Client: What chemical problem does this site pose for a nanobody? The target is a DUF2922 domain-containing protein from Lactobacillales.

Target sequence: MTHHTFVEKKLHLRFKGSDRKTKNLIISRPKDKLKKDSANIAMESIIGAKLFEKDGVQLYEGRRDAYYKTRRVDVFL

Starting nanobody: QLQLVESGGGLVQAGGSMRLSCAASRNVDFNVYGWHRQAPGKQRELVAKIEGGRINYADSVKGRFTISRDNTKNTVYLQMNSLKVEDTAVYYCAALSYDEVYGYWGQGTQVTVSS

Here is the predicted structure of the unmutated complex.
């Protein structure tokens, strides 16, 4: 029986918007695993660029957290 | 170290046109570009954004400003037509690379519209 595995990894950057709600920026196929300090610097740079406003709301105004989300599918039949 | 450098600003009469350019100091695949402006005593305002094929404008500039990019260069442009005195501001470009997980912005270029 041949096993086949699919693994998909995405980087989730969670921000606090100007409306106090959580906004999720998802990066597909991230190249490297960010460390804590590098992730904080990266998120501050995205906040500073101010490229995302919708209906008067700044989407990425403050940091909340960051995590990798990994989905694994093991096909055994 | 990457820098975004704006150019093309200056003095222009109301009703005139001006084209701003923003170039990156090295070749990076940016996913989002935008132009902000900040008039004296006012908050910084996003006036135009391009992400892939999607373009958005602030209501105050719709129909007058056009954002575009050069597919062969890491350069974004802002064509400003029918300029008004209230368009007077420092204009900043910004860009975001998902691959680098990083946002960038420039030092700005002054646009002054005289009546």
């Amino acid at each position: 029986m041949t096993h086949h595995t699919f693994v998909e990894k995405k980087l989730h950057l969670r921000f606090k918007g100007s409306d106090r709600k959580t906004k999720n920026l998802i990066i597909s196929r991230p190249k490297d695993k960010l460390k804590k300090d590098s992730a904080n610097i990266a998120m501050e740079s995205i906040i500073g660029a101010k490229l995302f406003e919708k209906d008067g709301v700044q989407l990425y105004e403050g940091r909340r957290d960051a995590y990798y989300k990994t989905r694994r599918v093991d096909v055994f039949l | 170290q990457l820098q975004l450098v704006e150019s093309g600003g200056g003095l222009v009469q109301a009703g005139g046109s001006m084209r701003l350019s923003c170039a990156a100091s090295r070749n990076v695949d940016f996913n989002v570009y935008g132009w902000h402006r900040q008039a004296p005593g006012k908050q910084r305002e996003l006036v135009a954004k391009i992400e892939g094929g999607r373009i958005n404008y602030a209501d105050s500039v719709k129909g007058r400003f056009t954002i575009s990019r050069d597919n062969t260069k890491n350069t974004v442009y802002l064509q400003m037509n029918s300029l008004k005195v209230e368009d007077t501001a420092v204009y900043y470009c910004a860009a975001l690379s998902y691959d680098e997980v990083y946002g960038y912005w420039g030092q700005g270029t002054q646009v002054t519209v005289s009546s």

Consultant: The binder must cover a largely hydrophobic surface while accommodating nearby lysines and backbone groups that need hydrogen-bond partners. Numbering each chain sequentially, the binder's Val32, Leu46, Ala94 and Leu96 gather around the target's Ile46, Ala49, Leu51 and Phe52. Its CDR3 loop also reaches the target's Ile27, Lys31 and Ser45. Every structure here, and every gain or loss in binding, is computed rather than measured.

Client: Call the best design at each point the parent. What's the binding verdict on Asp99 to Tyr?

Consultant: Favorable: predicted binding is stronger. In CDR3, Asp99 rests against the target's Lys31. Tyr99 touches both Pro30 and Lys31 and forms a backbone-to-backbone hydrogen bond with Lys31, while the binder's Val101 also reaches Pro30. The ring probably helps seat the two loops together. This mutant becomes the parent.

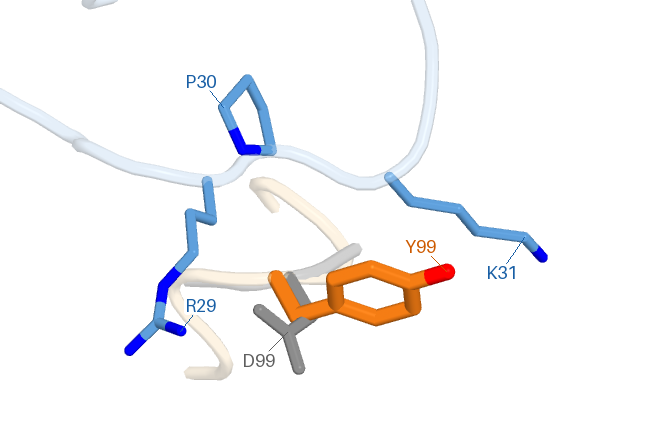
Asp99 to Tyr, with the old side chain gray, the new one orange, and target Arg29, Pro30 and Lys31 blue. Only one of the repeated predictions is pictured each time, with dashes for its possible hydrogen bonds; the text counts only contacts that most of the models share.

Client: Should the mutant with Val32 to Tyr, Leu96 to Ile and Tyr102 to Ala bind worse than the parent?

Consultant: Yes, it is predicted to bind far worse, with no reliable bound arrangement. In the parent, Val32 in CDR1 meets target Leu51 and Phe52, Leu96 meets Ile46, and Tyr102 covers Ile41, Ala42 and Ser45. Crowding, altered branching or lost helix coverage could each contribute.

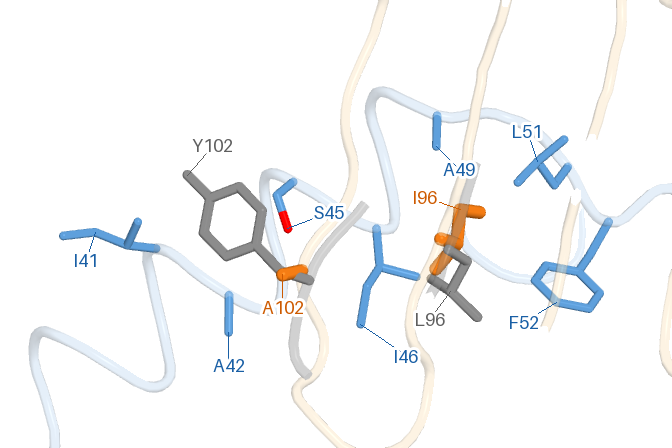
Leu96 to Ile and Tyr102 to Ala, overlaid on the parent's pose near target Ile41, Ser45 and Ile46.

Client: Give me a call on Leu96 to Trp: keep, cut, or indifferent?

Consultant: Cut; modelled binding worsens sharply. Leu96 fits against the target's Ile46, whereas the mutant has no convincing placement. The indole is probably too large for that space.

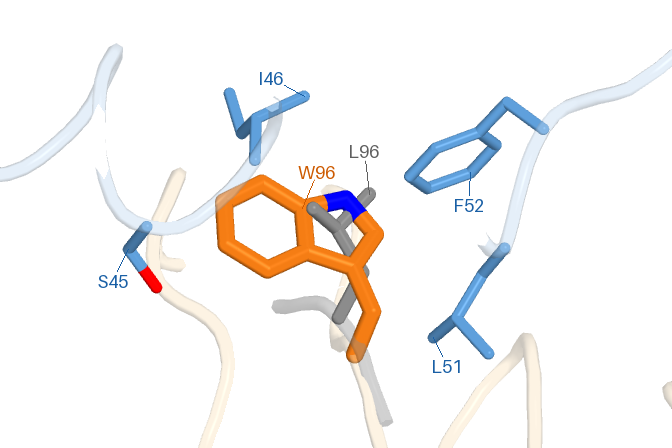
Leu96 to Trp beside target Ile46, Leu51 and Phe52.

Client: Does Lys49 to Val with Leu96 to Trp retain, exceed, or fall short of the parent's binding?

Consultant: It falls far short in the prediction, and its position is uncertain. Valine cannot reproduce the side-chain hydrogen bond from Lys49, in CDR2, to the target's Leu51 backbone. Trp96 is already damaging alone, so the cost of losing that bond is unknown.

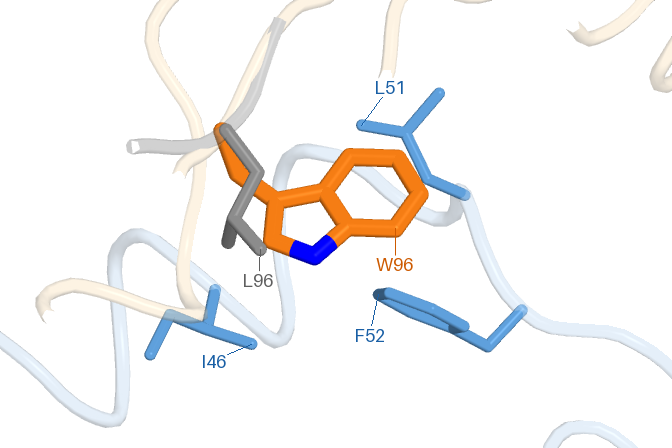
Leu96 to Trp, overlaid on the parent's pose near target Ile46, Leu51 and Phe52.

Client: How does Val32 to Tyr with Tyr99 to Asp stack up against the parent?

Consultant: Far behind in computed binding, without a dependable pose. It removes the ring beside target Pro30 and adds bulk beside Leu51 and Phe52. Since the starting design docks with Asp99, suspicion falls on Tyr32, though it isn't isolated.

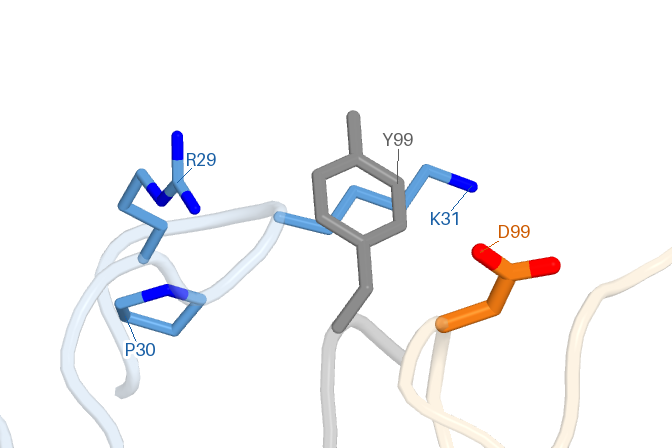
Tyr99 to Asp, overlaid on the parent's pose near target Arg29, Pro30 and Lys31.

Client: True or false: combining Ala94 to Ile, Tyr98 to Val and Tyr102 to Phe weakens binding.

Consultant: True, predicted binding is much weaker, and the new contacts are unresolved. Isoleucine adds bulk where Ala94 meets target Ala49 and Leu51, valine removes the ring lying on Ile27, and phenylalanine drops a hydroxyl near the target helix. Their effects can't be separated.

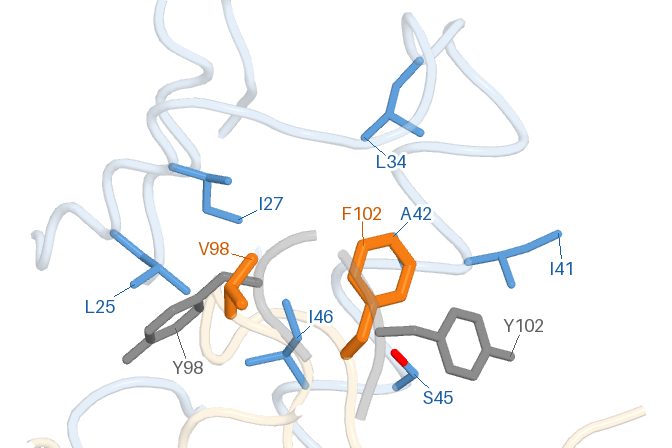
Tyr102 to Phe and Tyr98 to Val, overlaid on the parent's pose near target Ile27, Ile41 and Ser45.

Client: What's the verdict on Tyr33 to Ala, Tyr98 to Leu and Gly103 to Ser?

Consultant: Unfavorable: expected binding is far weaker, with no settled complex. In the parent, Tyr33 only grazes target Leu51, Tyr98 contacts Ile27, and the Gly103 backbone hydrogen-bonds to Ser45. Losing two rings might disturb both packing and loop shape.

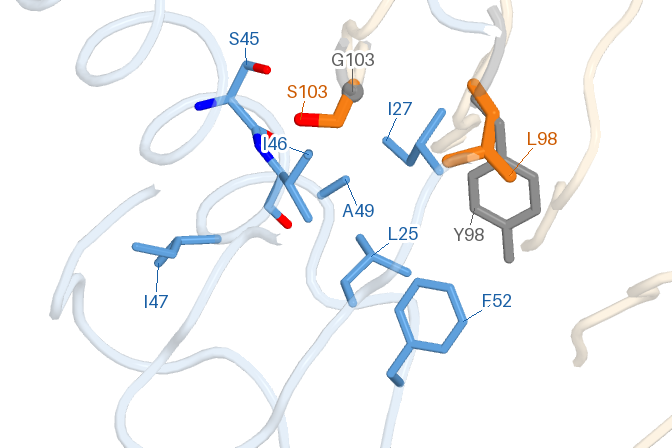
Tyr98 to Leu and Gly103 to Ser, overlaid on the parent's pose near target Ile27, Ser45 and Ile46.

Client: Should Leu96 to Lys, Tyr99 to Ala and Val101 to Gln together bind worse than the parent?

Consultant: Yes, far worse by prediction, and no clear binding mode emerges. Leu96 touches target Ile46, and Val101 nestles among Leu11, Ile27, Pro30 and Leu34. Burying a charge and an amide there is probably costly, while Ala99 gives up the ring against Pro30 and Lys31.

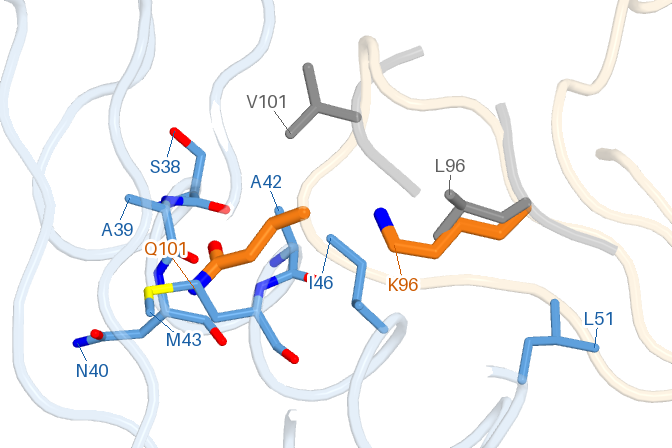
Val101 to Gln and Leu96 to Lys, overlaid on the parent's pose near target Ala42, Ile46 and Leu51.

Client: Keep, cut, or indifferent on Tyr102 to Leu?

Consultant: Cut; computed binding drops steeply. Tyr102 lies along the target helix at Ile41, Ala42 and Ser45, and the mutant can't be placed reliably. Hydrophobicity alone seems insufficient, so the flat ring, its reach or its hydroxyl may matter.

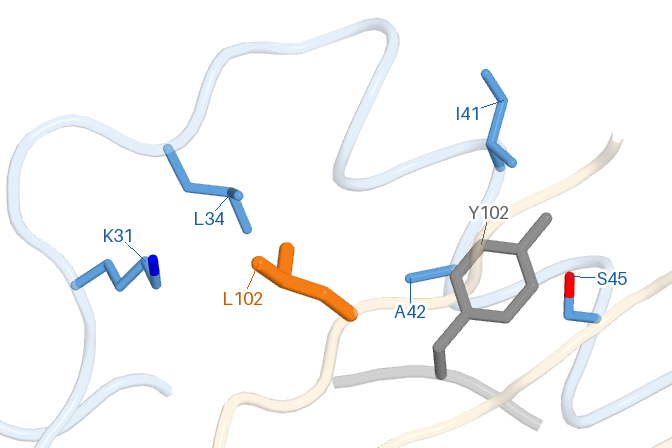
Tyr102 to Leu beside target Ile41, Ala42 and Ser45.

Client: Does Ala94 to Asn match, exceed, or fall short of the parent?

Consultant: Its predicted binding falls far short. Ala94, at the base of CDR3, contacts target Ala49 and Leu51; with asparagine there is no trustworthy pose. The amide probably sheds water without finding good hydrogen-bond partners among those nonpolar side chains.

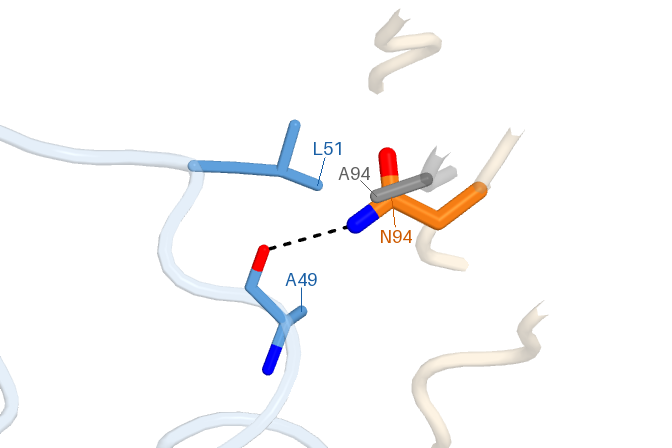
Ala94 to Asn beside target Ala49 and Leu51.

Client: How does Glu100 to Leu with Gly103 to Ala compare with the parent?

Consultant: Ahead of it in modelled binding. Ala103 keeps the backbone hydrogen bond to target Ser45 and adds packing against Ser45 and Ile46. Leu100, like the glutamate, only brushes Lys31. The binder's framework His36 shifts its hydrogen bond from the target's Lys50 backbone to that of Ala49. The added methyl may fill a small gap, but either mutation could be responsible. Both pass into the new parent.

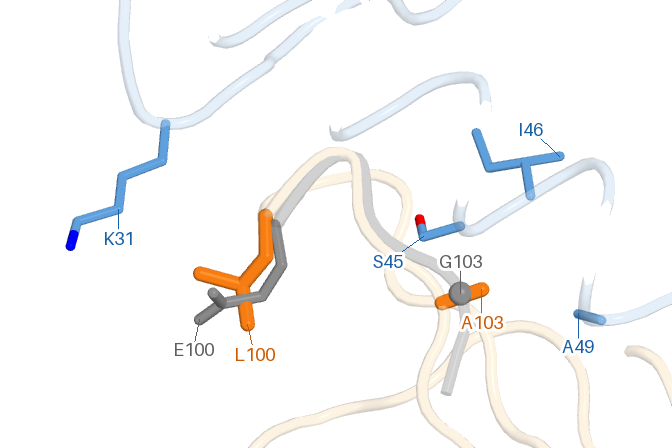
Gly103 to Ala and Glu100 to Leu beside target Lys31, Ser45 and Ile46.

Client: True or false: Val32 to Tyr with Tyr98 to Phe makes a weaker binder.

Consultant: True, it is predicted to be much weaker and lacks a credible docking. Phe98 retains a ring that could meet target Ile27, so crowding by Tyr32 at Leu51 and Phe52 is plausible. The missing hydroxyl could also matter.

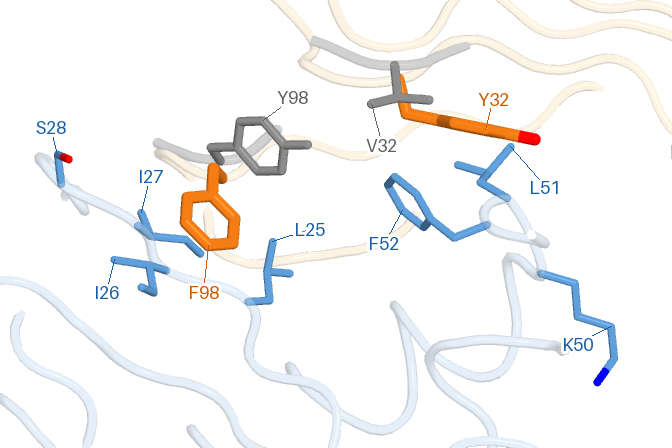
Tyr98 to Phe and Val32 to Tyr, overlaid on the parent's pose near target Ile27, Leu51 and Phe52.

Client: What's the verdict on Tyr98 to Leu, Val101 to Gly and Ala103 to Gly?

Consultant: Unfavorable: computed binding is far weaker, and the geometry is uncertain. All three trim side chains that touch the target: Tyr98 at Ile27, Val101 around Leu11 and Leu34, and Ala103 at Ser45 and Ile46. Two glycines may also loosen CDR3.

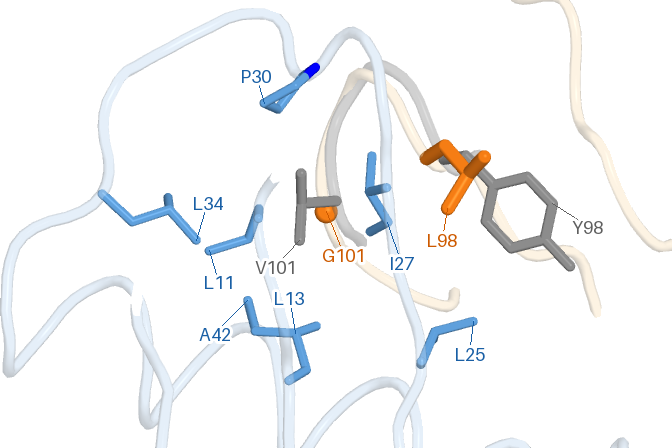
Tyr98 to Leu and Val101 to Gly, overlaid on the parent's pose near target Leu11, Ile27 and Leu34.

Client: Should Tyr98 to Phe with Tyr99 to Asp bind worse than the parent?

Consultant: Yes, the expected loss is large, with no well-defined complex. These tyrosines cover target Ile27, Pro30 and Lys31. Asp99 reverses an earlier favorable mutation, but the contacts don't show what the Tyr98 hydroxyl contributes.

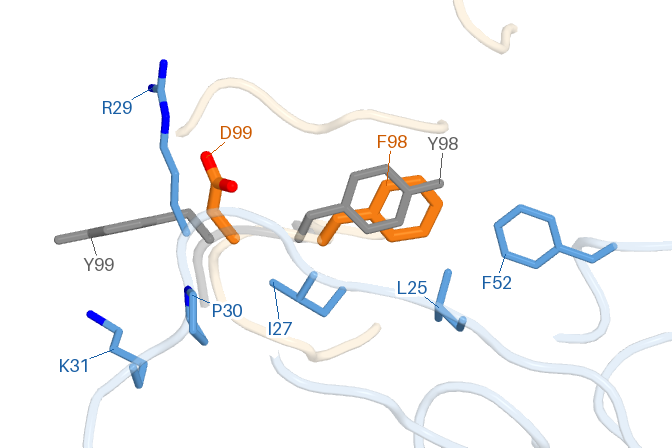
Tyr98 to Phe and Tyr99 to Asp beside target Ile27, Pro30 and Lys31.

Client: Your call on Ser97 to Asn, Tyr99 to Glu and Leu100 to Glu: keep, cut, or indifferent?

Consultant: Cut; predicted binding worsens greatly. Glu100 gains a salt bridge to target Lys31, and binder His36 regains its bond to the Lys50 backbone. However, Glu99 merely skims target Arg29, Pro30 and Lys31, losing the tyrosine's packing and backbone hydrogen bond, and binder Val101 leaves Pro30. Neither residue at 97 makes steady contact. Charge pairing apparently cannot replace a close fit to this loop.

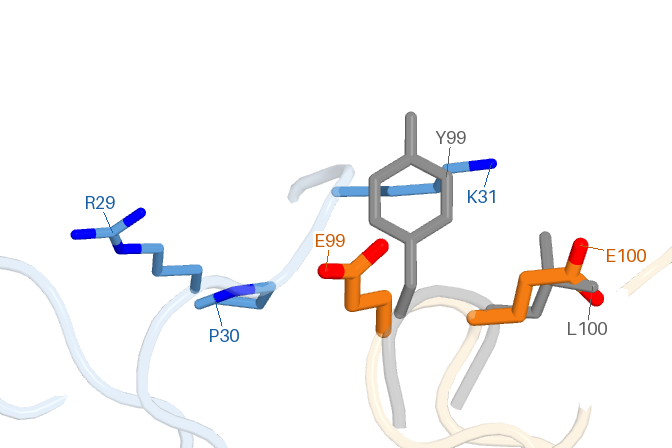
Tyr99 to Glu and Leu100 to Glu beside target Arg29, Pro30 and Lys31.

Client: Does the mutant with Val32 to Trp, Leu96 to Met and Tyr99 to Trp retain, exceed, or fall short of the parent's binding?

Consultant: It falls far short as modelled, with no secure placement. In the parent, Val32 and Leu96 both touch target Phe52, and Tyr99 fits against Pro30 and Lys31. The replacements remain hydrophobic, so size or shape is the likelier problem.

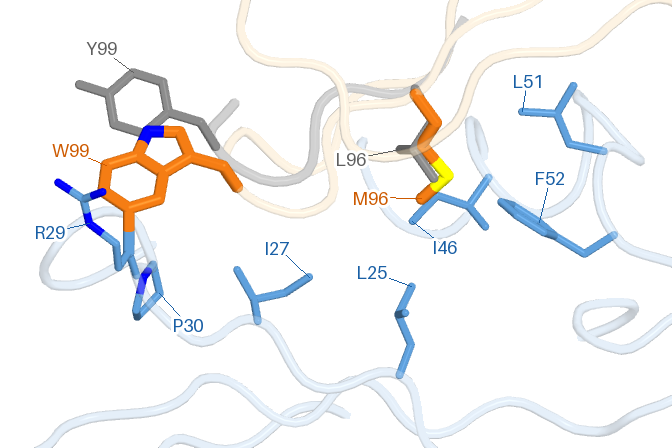
Leu96 to Met and Tyr99 to Trp beside target Pro30, Ile46 and Phe52.

Client: How do Gly52 to Asp, Ala94 to Val and Leu100 to Phe together stack up?

Consultant: Ahead of the parent in predicted binding. Val94 touches target Ala49 and Leu51, where this parent's alanine reaches only Leu51. Phe100 turns a glancing contact with Lys31 into packing. Position 52, in CDR2, makes no steady contact either way.

Elsewhere, binder Lys49, Tyr98 and Val101 gain packing against target Leu51, Leu25 and Ala42, respectively, while Val101, Tyr102 and Ala103 lose it against Pro30, Ala42 and Ile46. Fuller nonpolar contact may explain the gain, though no mutation earns sole credit. All three are carried forward.

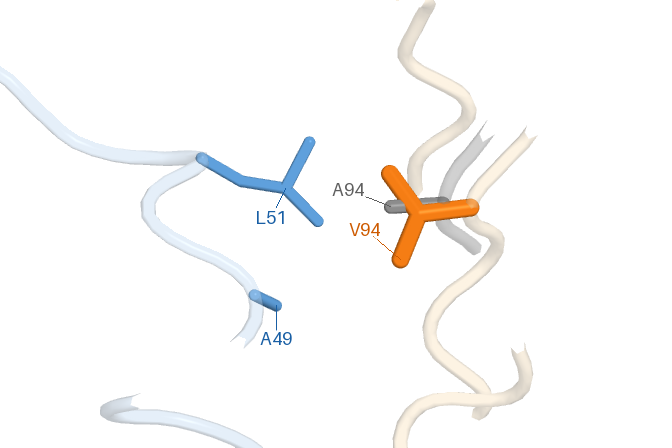
Ala94 to Val beside target Ala49 and Leu51.

Client: True or false: Phe100 to Trp with Ala103 to Met weakens binding.

Consultant: True, computed binding is much weaker, and no reliable pose remains. Ala103 sits close enough to bond its backbone to target Ser45, so methionine may not fit. Trp100 could also upset the packing against Lys31.

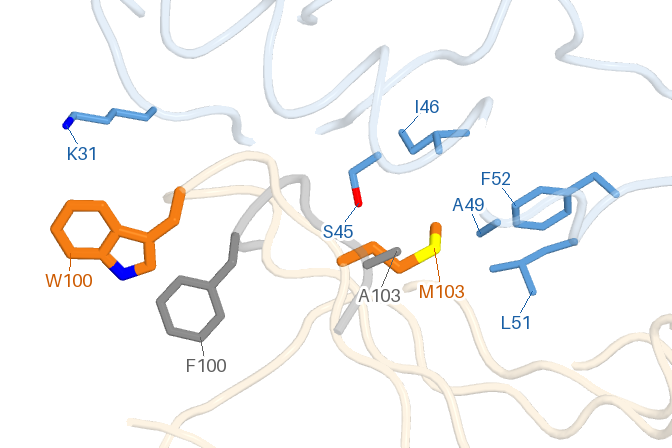
Ala103 to Met and Phe100 to Trp beside target Lys31, Ser45 and Ile46.

Client: Which design ranks highest overall?

Consultant: The one carrying Gly52 to Asp, Ala94 to Val, Asp99 to Tyr, Glu100 to Phe and Gly103 to Ala. It is predicted to bind far better than the start, with a confidently modelled interface.

Its sequence: QLQLVESGGGLVQAGGSMRLSCAASRNVDFNVYGWHRQAPGKQRELVAKIEDGRINYADSVKGRFTISRDNTKNTVYLQMNSLKVEDTAVYYCVALSYYFVYAYWGQGTQVTVSS

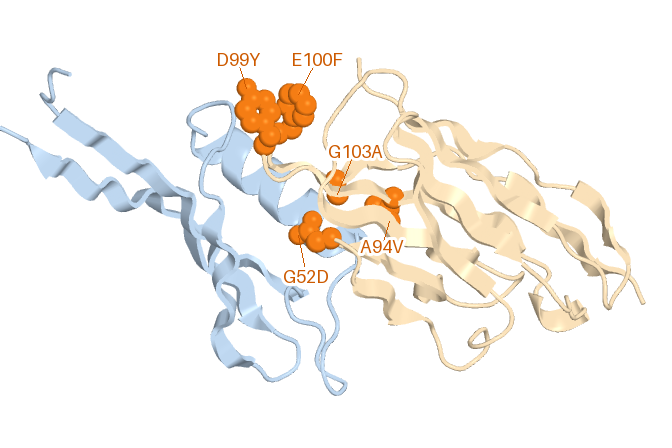
The whole final complex, with the target pale blue, the binder pale orange, and side chains that differ from the start as orange spheres.

Client: What does this target want from a binder?

Consultant: The predictions favor closely sized nonpolar side chains, supported by backbone hydrogen bonds. Around target Ile46, Ala49, Leu51 and Phe52, that means the binder's Val32, Leu46, Val94, Leu96 and Trp105, with His36 and Lys49 bonding to the target backbone. Binder Val101 suits the patch at target Leu11, Ile27 and Leu34, and a small residue at 103 sits against Ser45.

They also favor aromatic rings along CDR3: Tyr98 on target Leu25 and Ile27, Tyr99 on Pro30 and Lys31, Phe100 on Lys31, and Tyr102 on the helix. Single mutations support Leu96, Tyr99, Tyr102 and avoiding asparagine at 94; the other preferences rest on combined mutations or contacts alone.

The predictions argue against bulky residues at binder positions 32, 96 and 103, polar side chains in the hydrophobic patches, and trading aromatic packing for acidic residues near the target's Lys31.